Designing a minibinder against a Sphingobacteriaceae acetyltransferase

The binder covers a surface made largely of strands and loops, where charged and polar side chains lie alongside nonpolar ones. That surface belongs to the target, an acetyltransferase (GNAT) domain-containing protein from Sphingobacteriaceae.

Target sequence, possibly one domain of the protein: MIVKFIPPEEVLPLRSQVLRDGKSYEYCVFDEDARPDTFHLGLIDEEDDVPKCVLTAFPQARDGFAGIGYQLRGMATHSDFQGKGLGNQLVNFLIVYLRGQGASYVWCNAREAAFRFYQNLGFEFISENFEVPGIGTHRVMYLQIN

Starting binder, with 66 residues and three helices: RSEEEEQKELGWQMYDAIEAYEQAANSKEARKASEELLQKKYSIEELKKVIAELEEKVKKAKEANQ

Modelled complex:
């Protein structure tokens, strides 16, 4: 598998399948996708050229944290490929890339089911729980980039 | 669609609208307002109202940035 910067439309199949219950792509587009400084990463299966893991990132500061901050959103791993470390590979690539961009930290609004995943990558909780109606408990998680 | 499915879809819409608002307004006030919205439980009708109000705030915030 290889990491690529991918066009925004290529994240939509996994966002639909993994994050939005298979809904049509209009339910899977984020407003941030239209920003010129937003980028998308895919971990591409070389056998079929299909992303099996995707994420989206853009510059976004968080109050109380110095330096250049990025927000991570839309982290999704294909259901047949979950539990195989693909998410770890893709986020580790992101961290290295962001370090090269001069970023000081990355943060995300993590669903409860993903708390352990981000903690294993070194992210820390920086907020209390908050509830997204119909979706569930979230917390803000943060990683300092050195 | 069931009430559970409808609440889930409205939750995604509300959440996406909150993210868009925080980005467009990019202020401590917008972030605090967003946090307060996410501390409350909502009926389906309340979710529809909150989403409509957030979408209007996003529109206004984007116009102010232009």
């Amino acid at each position: 598998m290889i990491v690529k910067f991918i066009p925004p439309e290529e994240v939509l199949p996994l966002r639909s399948q993994v994050l939005r219950d298979g809904k049509s792509y209009e339910y899977c587009v984020f407003d941030e996708d239209a920003r010129p400084d937003t980028f998308h990463l895919g971990l591409i299966d070389e056998e079929d050229d299909v992303p099996k893991c995707v994420l989206t990132a853009f510059p976004q500061a968080r109050d109380g944290f110095a330096g250049i901050g990025y927000q991570l959103r839309g982290m999704a791993t294909h259901s047949d490929f979950q539990g195989k470390g693909l998410g770890n590979q893709l986020v580790n690539f992101l961290i290295v890339y962001l370090r090269g961009q001069g970023a000081s930290y990355v943060w995300c609004n993590a669903r409860e089911a993903a708390f352990r995943f981000y903690q294993n990558l070194g992210f820390e909780f920086i907020s209390e729980n908050f509830e997204v109606p119909g979706i569930g408990t979230h917390r803000v998680m943060y990683l300092q980039i050195n | 669609r069931s009430e559970e499915e409808e609440q889930k879809e409205l939750g995604w819409q509300m959440y996406d609208a909150i993210e868009a608002y925080e980005q467009a307004a990019n202020s401590k006030e917008a972030r605090k307002a967003s946090e307060e919205l996410l501390q409350k439980k909502y009926s389906i009708e309340e979710l529809k109202k909150v989403i409509a109000e957030l979408e209007e705030k996003v529109k206004k915030a984007k116009e102010a940035n232009q």

All the structures and effects described here come from computation, and none from experiment. Each design is made from, and compared with, the current lead, which at first is the starting binder.

1. What happens on changing tryptophan 12 to phenylalanine in the binder's first helix? The design is predicted to bind worse. Trp12 lies against the target's Arg20, Asp21, Lys23 and Ile135, whereas phenylalanine reaches only Arg20 and Ile135. The smaller ring probably covers too little of these loops, and tryptophan stays.

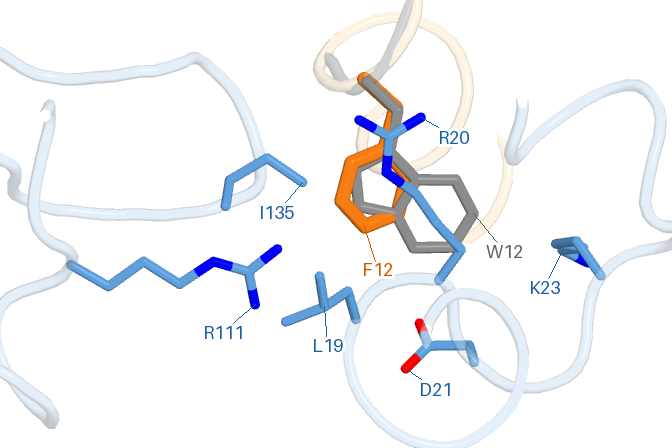
Tryptophan 12 (gray) to phenylalanine (orange), with target residues including Arg20, Asp21, Lys23 and Ile135 in blue. The close-ups each come from a single predicted structure, whose polar contacts are dashed; the description keeps to bonds found in a majority of the models.

2. How does glutamate 35 to isoleucine, in the second helix, fare? It brings a large predicted loss and is dropped. Glu35 only grazes the target's Arg62, and isoleucine finds no lasting partner on the target. Removing a negative charge near arginine may matter, but so faint a contact does not explain the size of the loss.

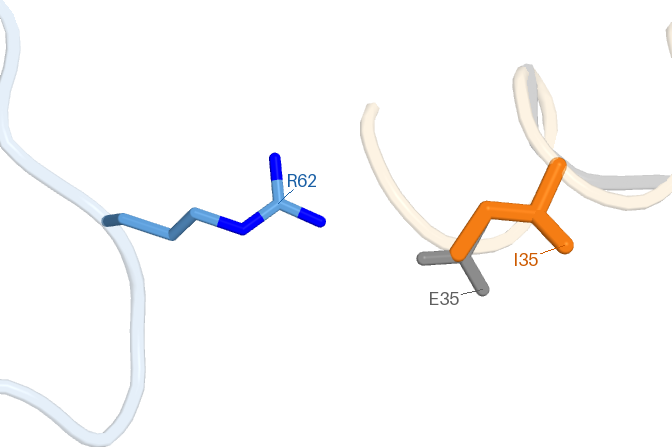
Glutamate 35 to isoleucine, beside the target's Arg62.

3. What comes of pairing leucine 38 to alanine, in a loop, with lysine 62 to arginine, in the third helix? The pair underperforms badly in silico. In the current lead, Leu38 rests on the target's Phe130 and shares a backbone hydrogen bond with its Glu131, while Lys62 forms a salt bridge with its Asp31. The new design cannot be placed reliably on the target. Alanine offers much less nonpolar surface, but the blame cannot be divided, and neither replacement is kept.

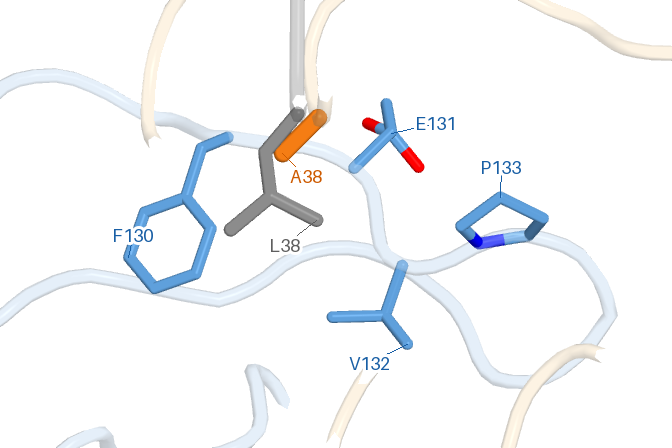
Leucine 38 to alanine, with the target's Phe130, Glu131, Val132 and Pro133.

4. What if the first helix takes both lysine 8 to tyrosine and tryptophan 12 to phenylalanine? This design is predicted to bind far more weakly and is set aside. Lys8 normally pairs with the target's Asp21 and leans on its Gly134 and Ile135. With both replacements, the binder's position becomes uncertain. The loss exceeds that from Phe12 alone, suggesting that a bulky, neutral ring at position 8 adds to the damage.

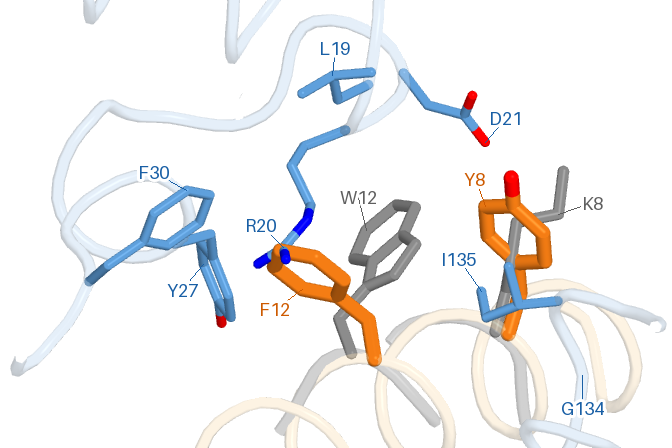
Lysine 8 to tyrosine and tryptophan 12 to phenylalanine, laid onto the earlier design's pose near the target's Arg20, Asp21, Gly134 and Ile135.

5. What does aspartate 16 to glutamine do in the first helix? It causes a large predicted loss. Asp16 forms salt bridges with the target's Arg20 and Arg73, and with glutamine no dependable arrangement of the complex emerges. A longer, neutral amide presumably cannot stand in for a negative charge between these arginines, so aspartate remains.

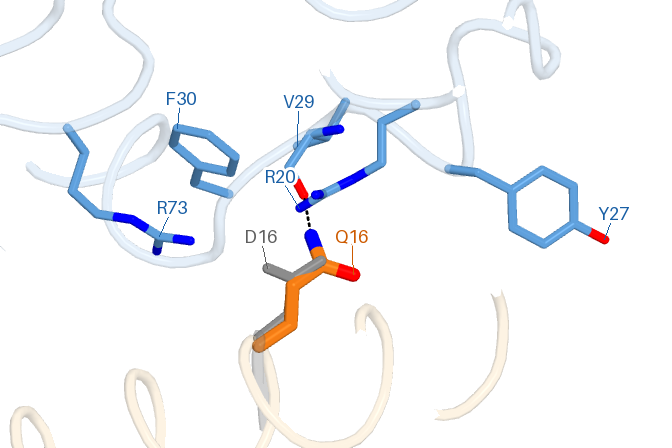
Aspartate 16 to glutamine, with the target's Arg20, Phe30 and Arg73.

6. How does the binder respond to lysine 8 to alanine? It underperforms in silico, and lysine is retained. The salt bridge to the target's Asp21 disappears, and the short side chain only just reaches the target's Gly134 and Ile135. Lost charge, lost reach or both could be responsible.

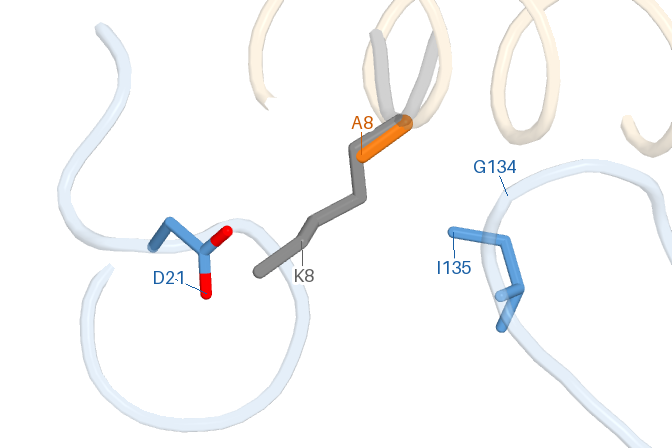
Lysine 8 to alanine, near the target's Asp21, Gly134 and Ile135.

7. What follows from tryptophan 12 to glycine? Predicted binding is far worse, and the design is discarded. Glycine has no side chain to lay across the target's Arg20, Asp21, Lys23 and Ile135, and the binder has no well-defined placement. Together with the phenylalanine result, this suggests that the penalty grows as the side chain shrinks. Glycine may also loosen the helix.

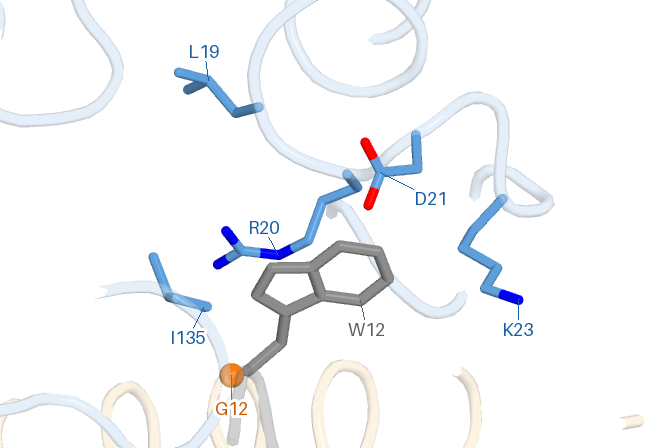
Tryptophan 12 to glycine, with the target's Arg20, Asp21, Lys23 and Ile135.

8. Where does tyrosine 15 to histidine, in the first helix, leave the binder? It performs about the same in silico, so the current lead stands. Tyr15 hydrogen-bonds to the target's Asn109 and sits against its Val132, and histidine keeps only the Val132 contact. The hydrogen bond therefore seems to contribute little on balance.

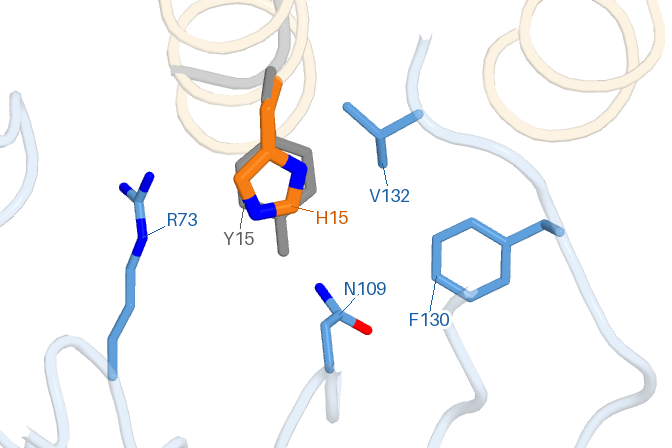
Tyrosine 15 to histidine, among the target's Arg73, Asn109, Phe130 and Val132.

9. What is the effect of aspartate 16 to glutamine together with glutamate 19 to phenylalanine, both in the first helix? The result is a large predicted loss, and neither is adopted. In the current lead, Asp16 pairs with the target's Arg20 and Arg73. Glu19 hydrogen-bonds to the target's Gln71 and Asn109 and lies along its Arg73, though near its similarly charged Glu32. The altered complex is too uncertain to read. Since Gln16 alone already causes a large loss, this says little about Phe19.

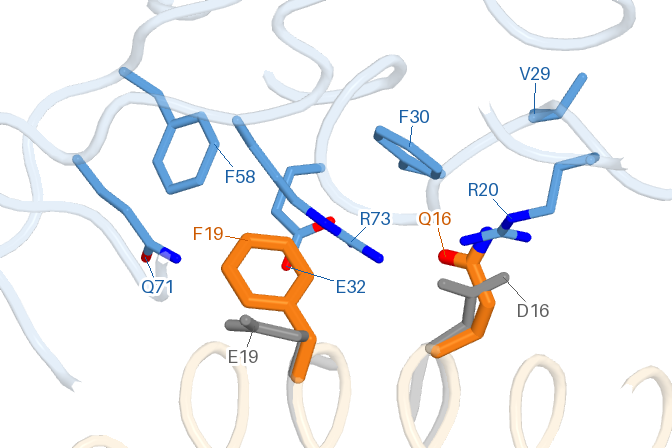
Aspartate 16 to glutamine and glutamate 19 to phenylalanine, laid onto the earlier design's pose near the target's Arg20, Glu32, Gln71 and Arg73.

10. How does glutamine 23 to arginine, late in the first helix, turn out? The design is predicted to bind much more weakly and goes no further. Gln23 nestles against the target's Glu32 and Arg35, while the arginine version yields no trustworthy placement. Arginine could in principle pair with Glu32, but it may be too long for the site or be repelled by Arg35.

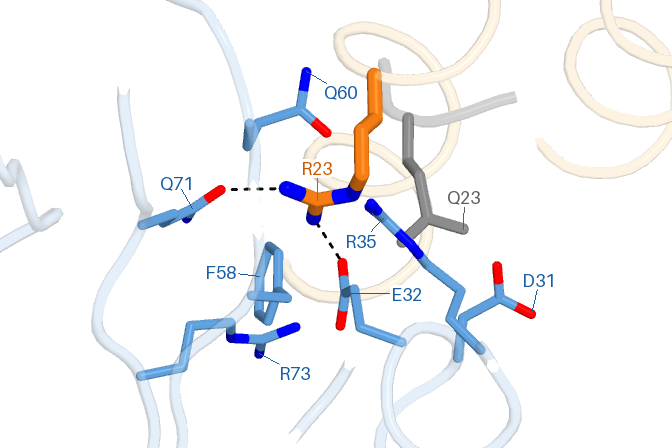
Glutamine 23 to arginine, with the target's Glu32, Arg35, Gln60 and Gln71.

11. What about leucine 38 to isoleucine? It gives a predicted loss, so leucine stays. Isoleucine still meets the target's Phe130, but the backbone hydrogen bond to the target's Glu131 goes, as does the contact between the binder's Tyr42 and the target's Pro133. Branching closer to the backbone may shift how this binder loop lies.

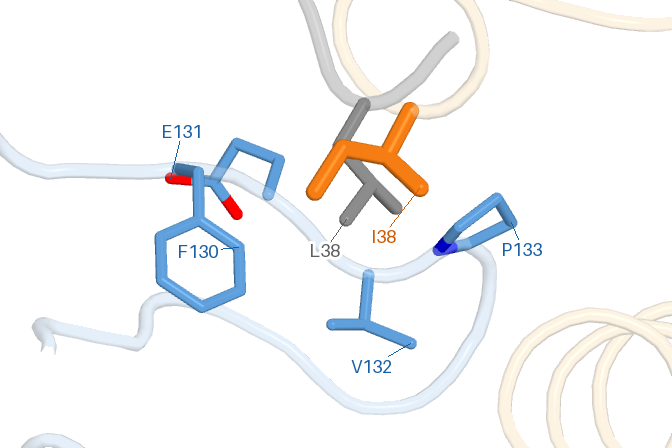
Leucine 38 to isoleucine, beside the target's Phe130, Glu131 and Pro133.

12. What happens with alanine 20 to glutamate in the first helix? The design underperforms in silico and is left behind. Ala20 sits against the target's Asp31. Glutamate keeps that contact but brings one negative charge up to another, and repulsion is the likely cost.

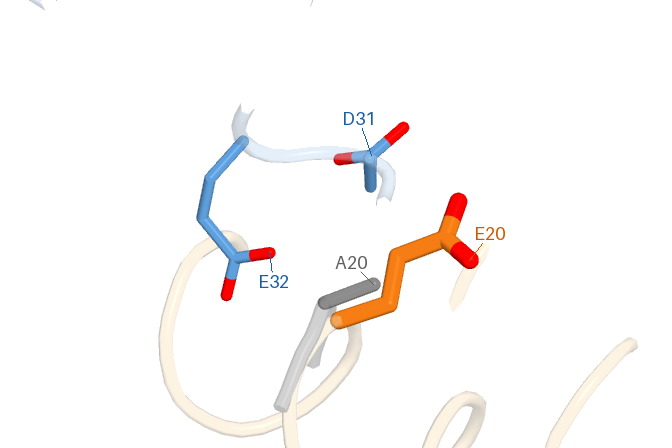
Alanine 20 to glutamate, next to the target's Asp31 and Glu32.

13. What does asparagine 26 to proline do in the loop after the first helix? Predicted binding is essentially unchanged, and the replacement is not taken up. The hydrogen bond from Asn26 to the target's Gln60 gives way to a glancing contact, while the binder's Gln39 gains a hydrogen bond to the backbone of the target's Asn129. These changes may offset each other, or both may be minor.

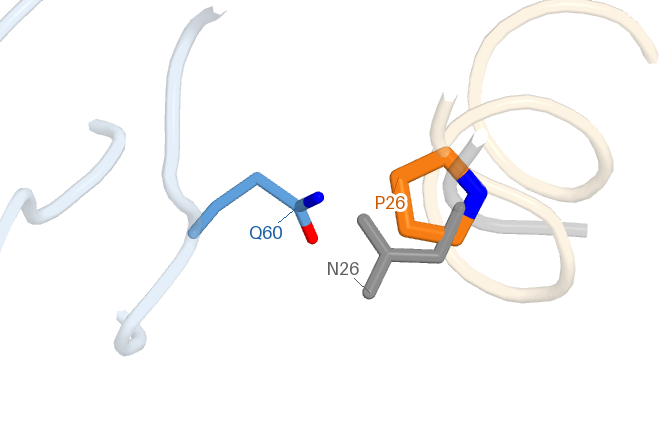
Asparagine 26 to proline, beside the target's Gln60.

14. How does glutamine 23 to asparagine fare? It outperforms the current lead in silico and takes its place. Where glutamine rests against the target's Glu32 and Arg35, asparagine hydrogen-bonds to Glu32 and Gln71. It also fits against the target's Gln60, with a backbone hydrogen bond to that residue. Elsewhere, the binder's Glu19 is no longer close to the negative charge of the target's Glu32, and its Glu9 reaches the target's Tyr27, although its Met14 and Lys28 lose touch with the target's Pro133 and Asp63, respectively. The shorter amide appears to put its hydrogen-bonding groups at a better distance for this polar site.

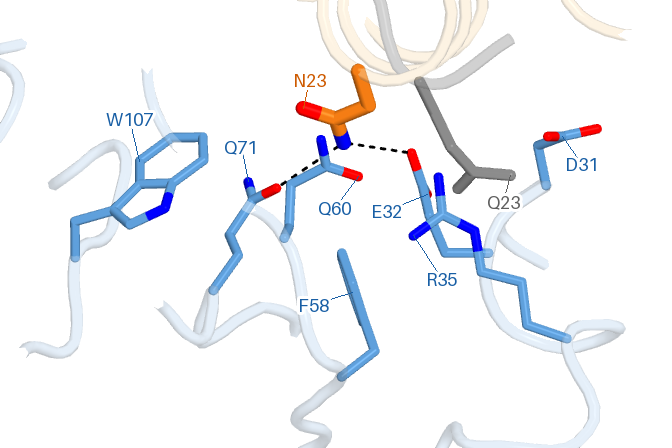
Glutamine 23 to asparagine, with the target's Glu32, Arg35, Gln60 and Gln71.

15. With Asn23 in place, what comes of glutamate 19 to phenylalanine? The design is predicted to bind worse, and glutamate is kept. Glu19 hydrogen-bonds to the target's Gln71 and Asn109 and contacts its Arg73, whereas the ring settles against the target's Asn109 and Phe130. The binder's Met14, Tyr15 and Glu22 gain contacts with the target's Pro133, His138 and Arg62, respectively, while its Lys8 leaves the target's Gly134. The added contacts apparently cannot make up for losing an acid among polar and positive neighbors.

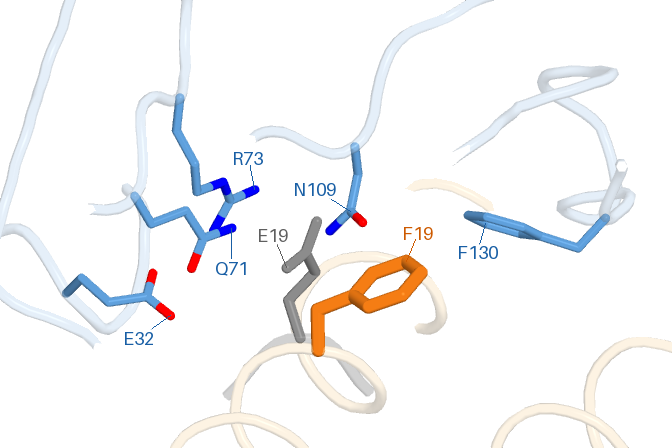
Glutamate 19 to phenylalanine, among the target's Gln71, Arg73, Asn109 and Phe130.

16. What is the effect of tyrosine 15 to phenylalanine? It brings a predicted gain, and Phe15 joins Asn23 in the current lead. Tyrosine hydrogen-bonds to the target's Asn109 and touches its Val132 and Ile135. Without the hydroxyl, the ring lies against the target's Asn109, Val132 and His138. The binder's Glu19 gains a salt bridge with the target's Arg73, and its Met14 and Leu47 meet the target's Pro133, though its Lys8 slips off the target's Gly134. As with histidine, the hydrogen bond looks dispensable, and a fully nonpolar ring may simply fit better.

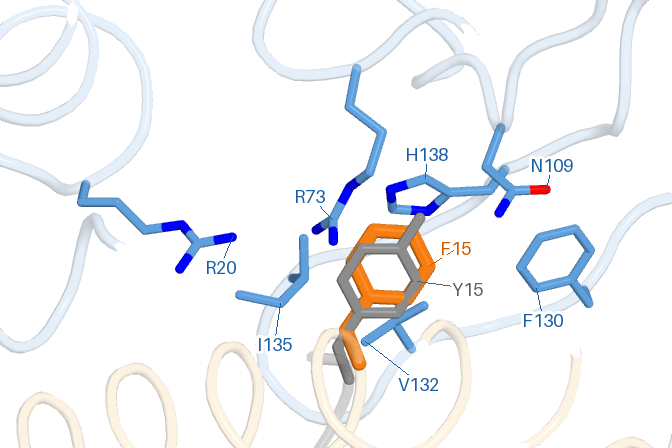
Tyrosine 15 to phenylalanine, with the target's Asn109, Val132, Ile135 and His138.

17. What if tryptophan 12 to phenylalanine is combined with asparagine 23 to glutamine? The pair is predicted to bind more weakly and is not carried forward. Phe12 again misses the target's Asp21 and Lys23. Gln23 returns to the target's Glu32 and Arg35, hydrogen-bonding to the latter but giving up asparagine's bonds to Glu32, Gln60 and Gln71. The binder's Glu19 is once more near the target's Glu32. Earlier single replacements favor both Trp12 and Asn23, so each change plausibly contributes.

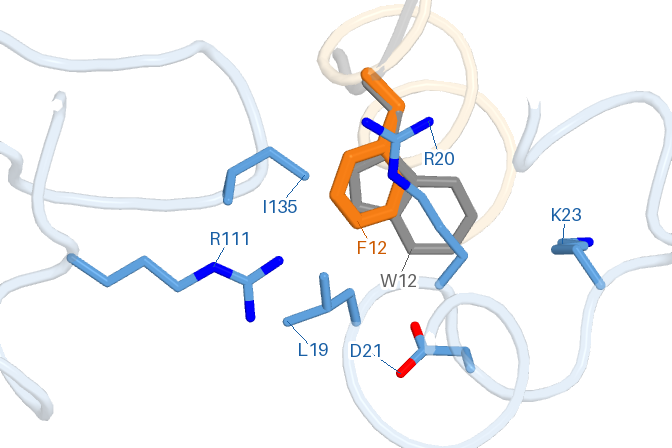
Tryptophan 12 to phenylalanine, near the target's Arg20, Asp21, Lys23 and Ile135.

18. How does the binder respond to leucine 38 to lysine? It underperforms by a wide margin in silico, and leucine remains. Both side chains contact the target's Phe130, though the binder's Phe15 now loses the target's His138. That modest difference does not account for so large a loss. A flexible, charged side chain may be a poor match for this nonpolar spot.

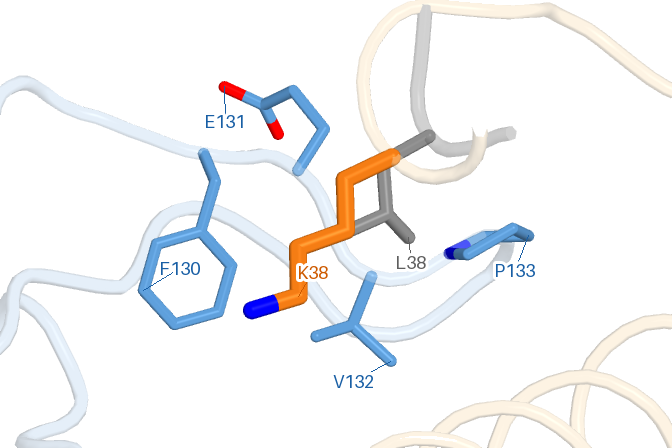
Leucine 38 to lysine, with the target's Phe130, Glu131, Val132 and Pro133.

19. What follows from glycine 11 to glutamate, in the first helix, together with glutamine 39 to asparagine, in a loop? The design is predicted to bind more tightly and becomes the current lead. Gly11 only brushes the target's Val132, Pro133 and Ile135, whereas glutamate lies against Pro133 and Gly134. Gln39 has no consistent partner, but Asn39 hydrogen-bonds to the backbone of the target's Glu131 through both backbone and side chain. The binder's Arg1 and Glu9 gain hydrogen bonds to the target's Tyr27, and its Leu38 reaches the target's Val132. Meanwhile its Lys8 loses the salt bridge to the target's Asp21, and its Phe15 leaves the target's Asn109 and His138. Replacing glycine may steady the helix, and asparagine may secure the loop, but neither can be credited separately.

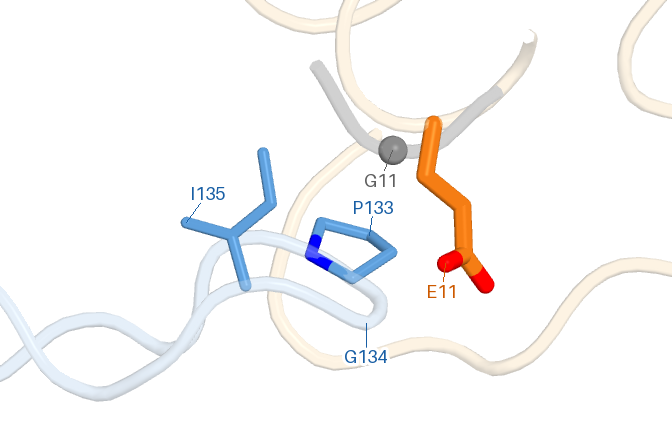
Glycine 11 to glutamate, beside the target's Pro133, Gly134 and Ile135.

Design 19 is the best overall. It carries glycine 11 to glutamate, tyrosine 15 to phenylalanine, glutamine 23 to asparagine and glutamine 39 to asparagine. It is predicted to bind far better than the starting binder, and its interface is modelled with confidence.

Final sequence: RSEEEEQKELEWQMFDAIEAYENAANSKEARKASEELLNKKYSIEELKKVIAELEEKVKKAKEANQ

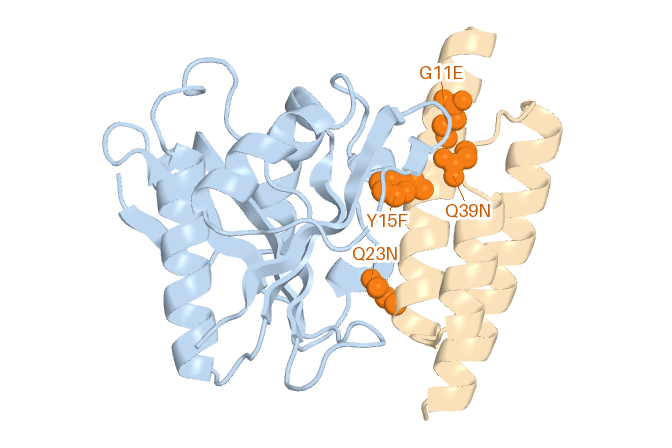
The whole final complex, with the target in pale blue, the binder in pale orange and the side chains that differ from the start as orange spheres.

The predictions favor a binder whose first helix carries most of the interface. Position 12 calls for the broad ring of tryptophan, spanning the target's Arg20, Asp21, Lys23 and Ile135. Acids suit positions 16 and 19, with aspartate between the target's Arg20 and Arg73, and glutamate beside its Gln71, Arg73 and Asn109. Position 23 does best with the short amide of asparagine, and position 15 with phenylalanine against the target's Val132. Lysine is preferred to alanine at position 8, although the final design does without its salt bridge.

Beyond that helix, the predictions favor leucine at binder position 38, against the target's Phe130, and glutamate over isoleucine at 35, for reasons the contacts leave open. The binder's Glu11 and Asn39 are supported only as a pair, along the target's stretch from Glu131 to Gly134. The computed results argue against shrinking position 12, making 16 or 19 neutral with glutamine or phenylalanine, respectively, placing an acid at 20 beside the target's Asp31, lengthening 23, and putting isoleucine or lysine at 38.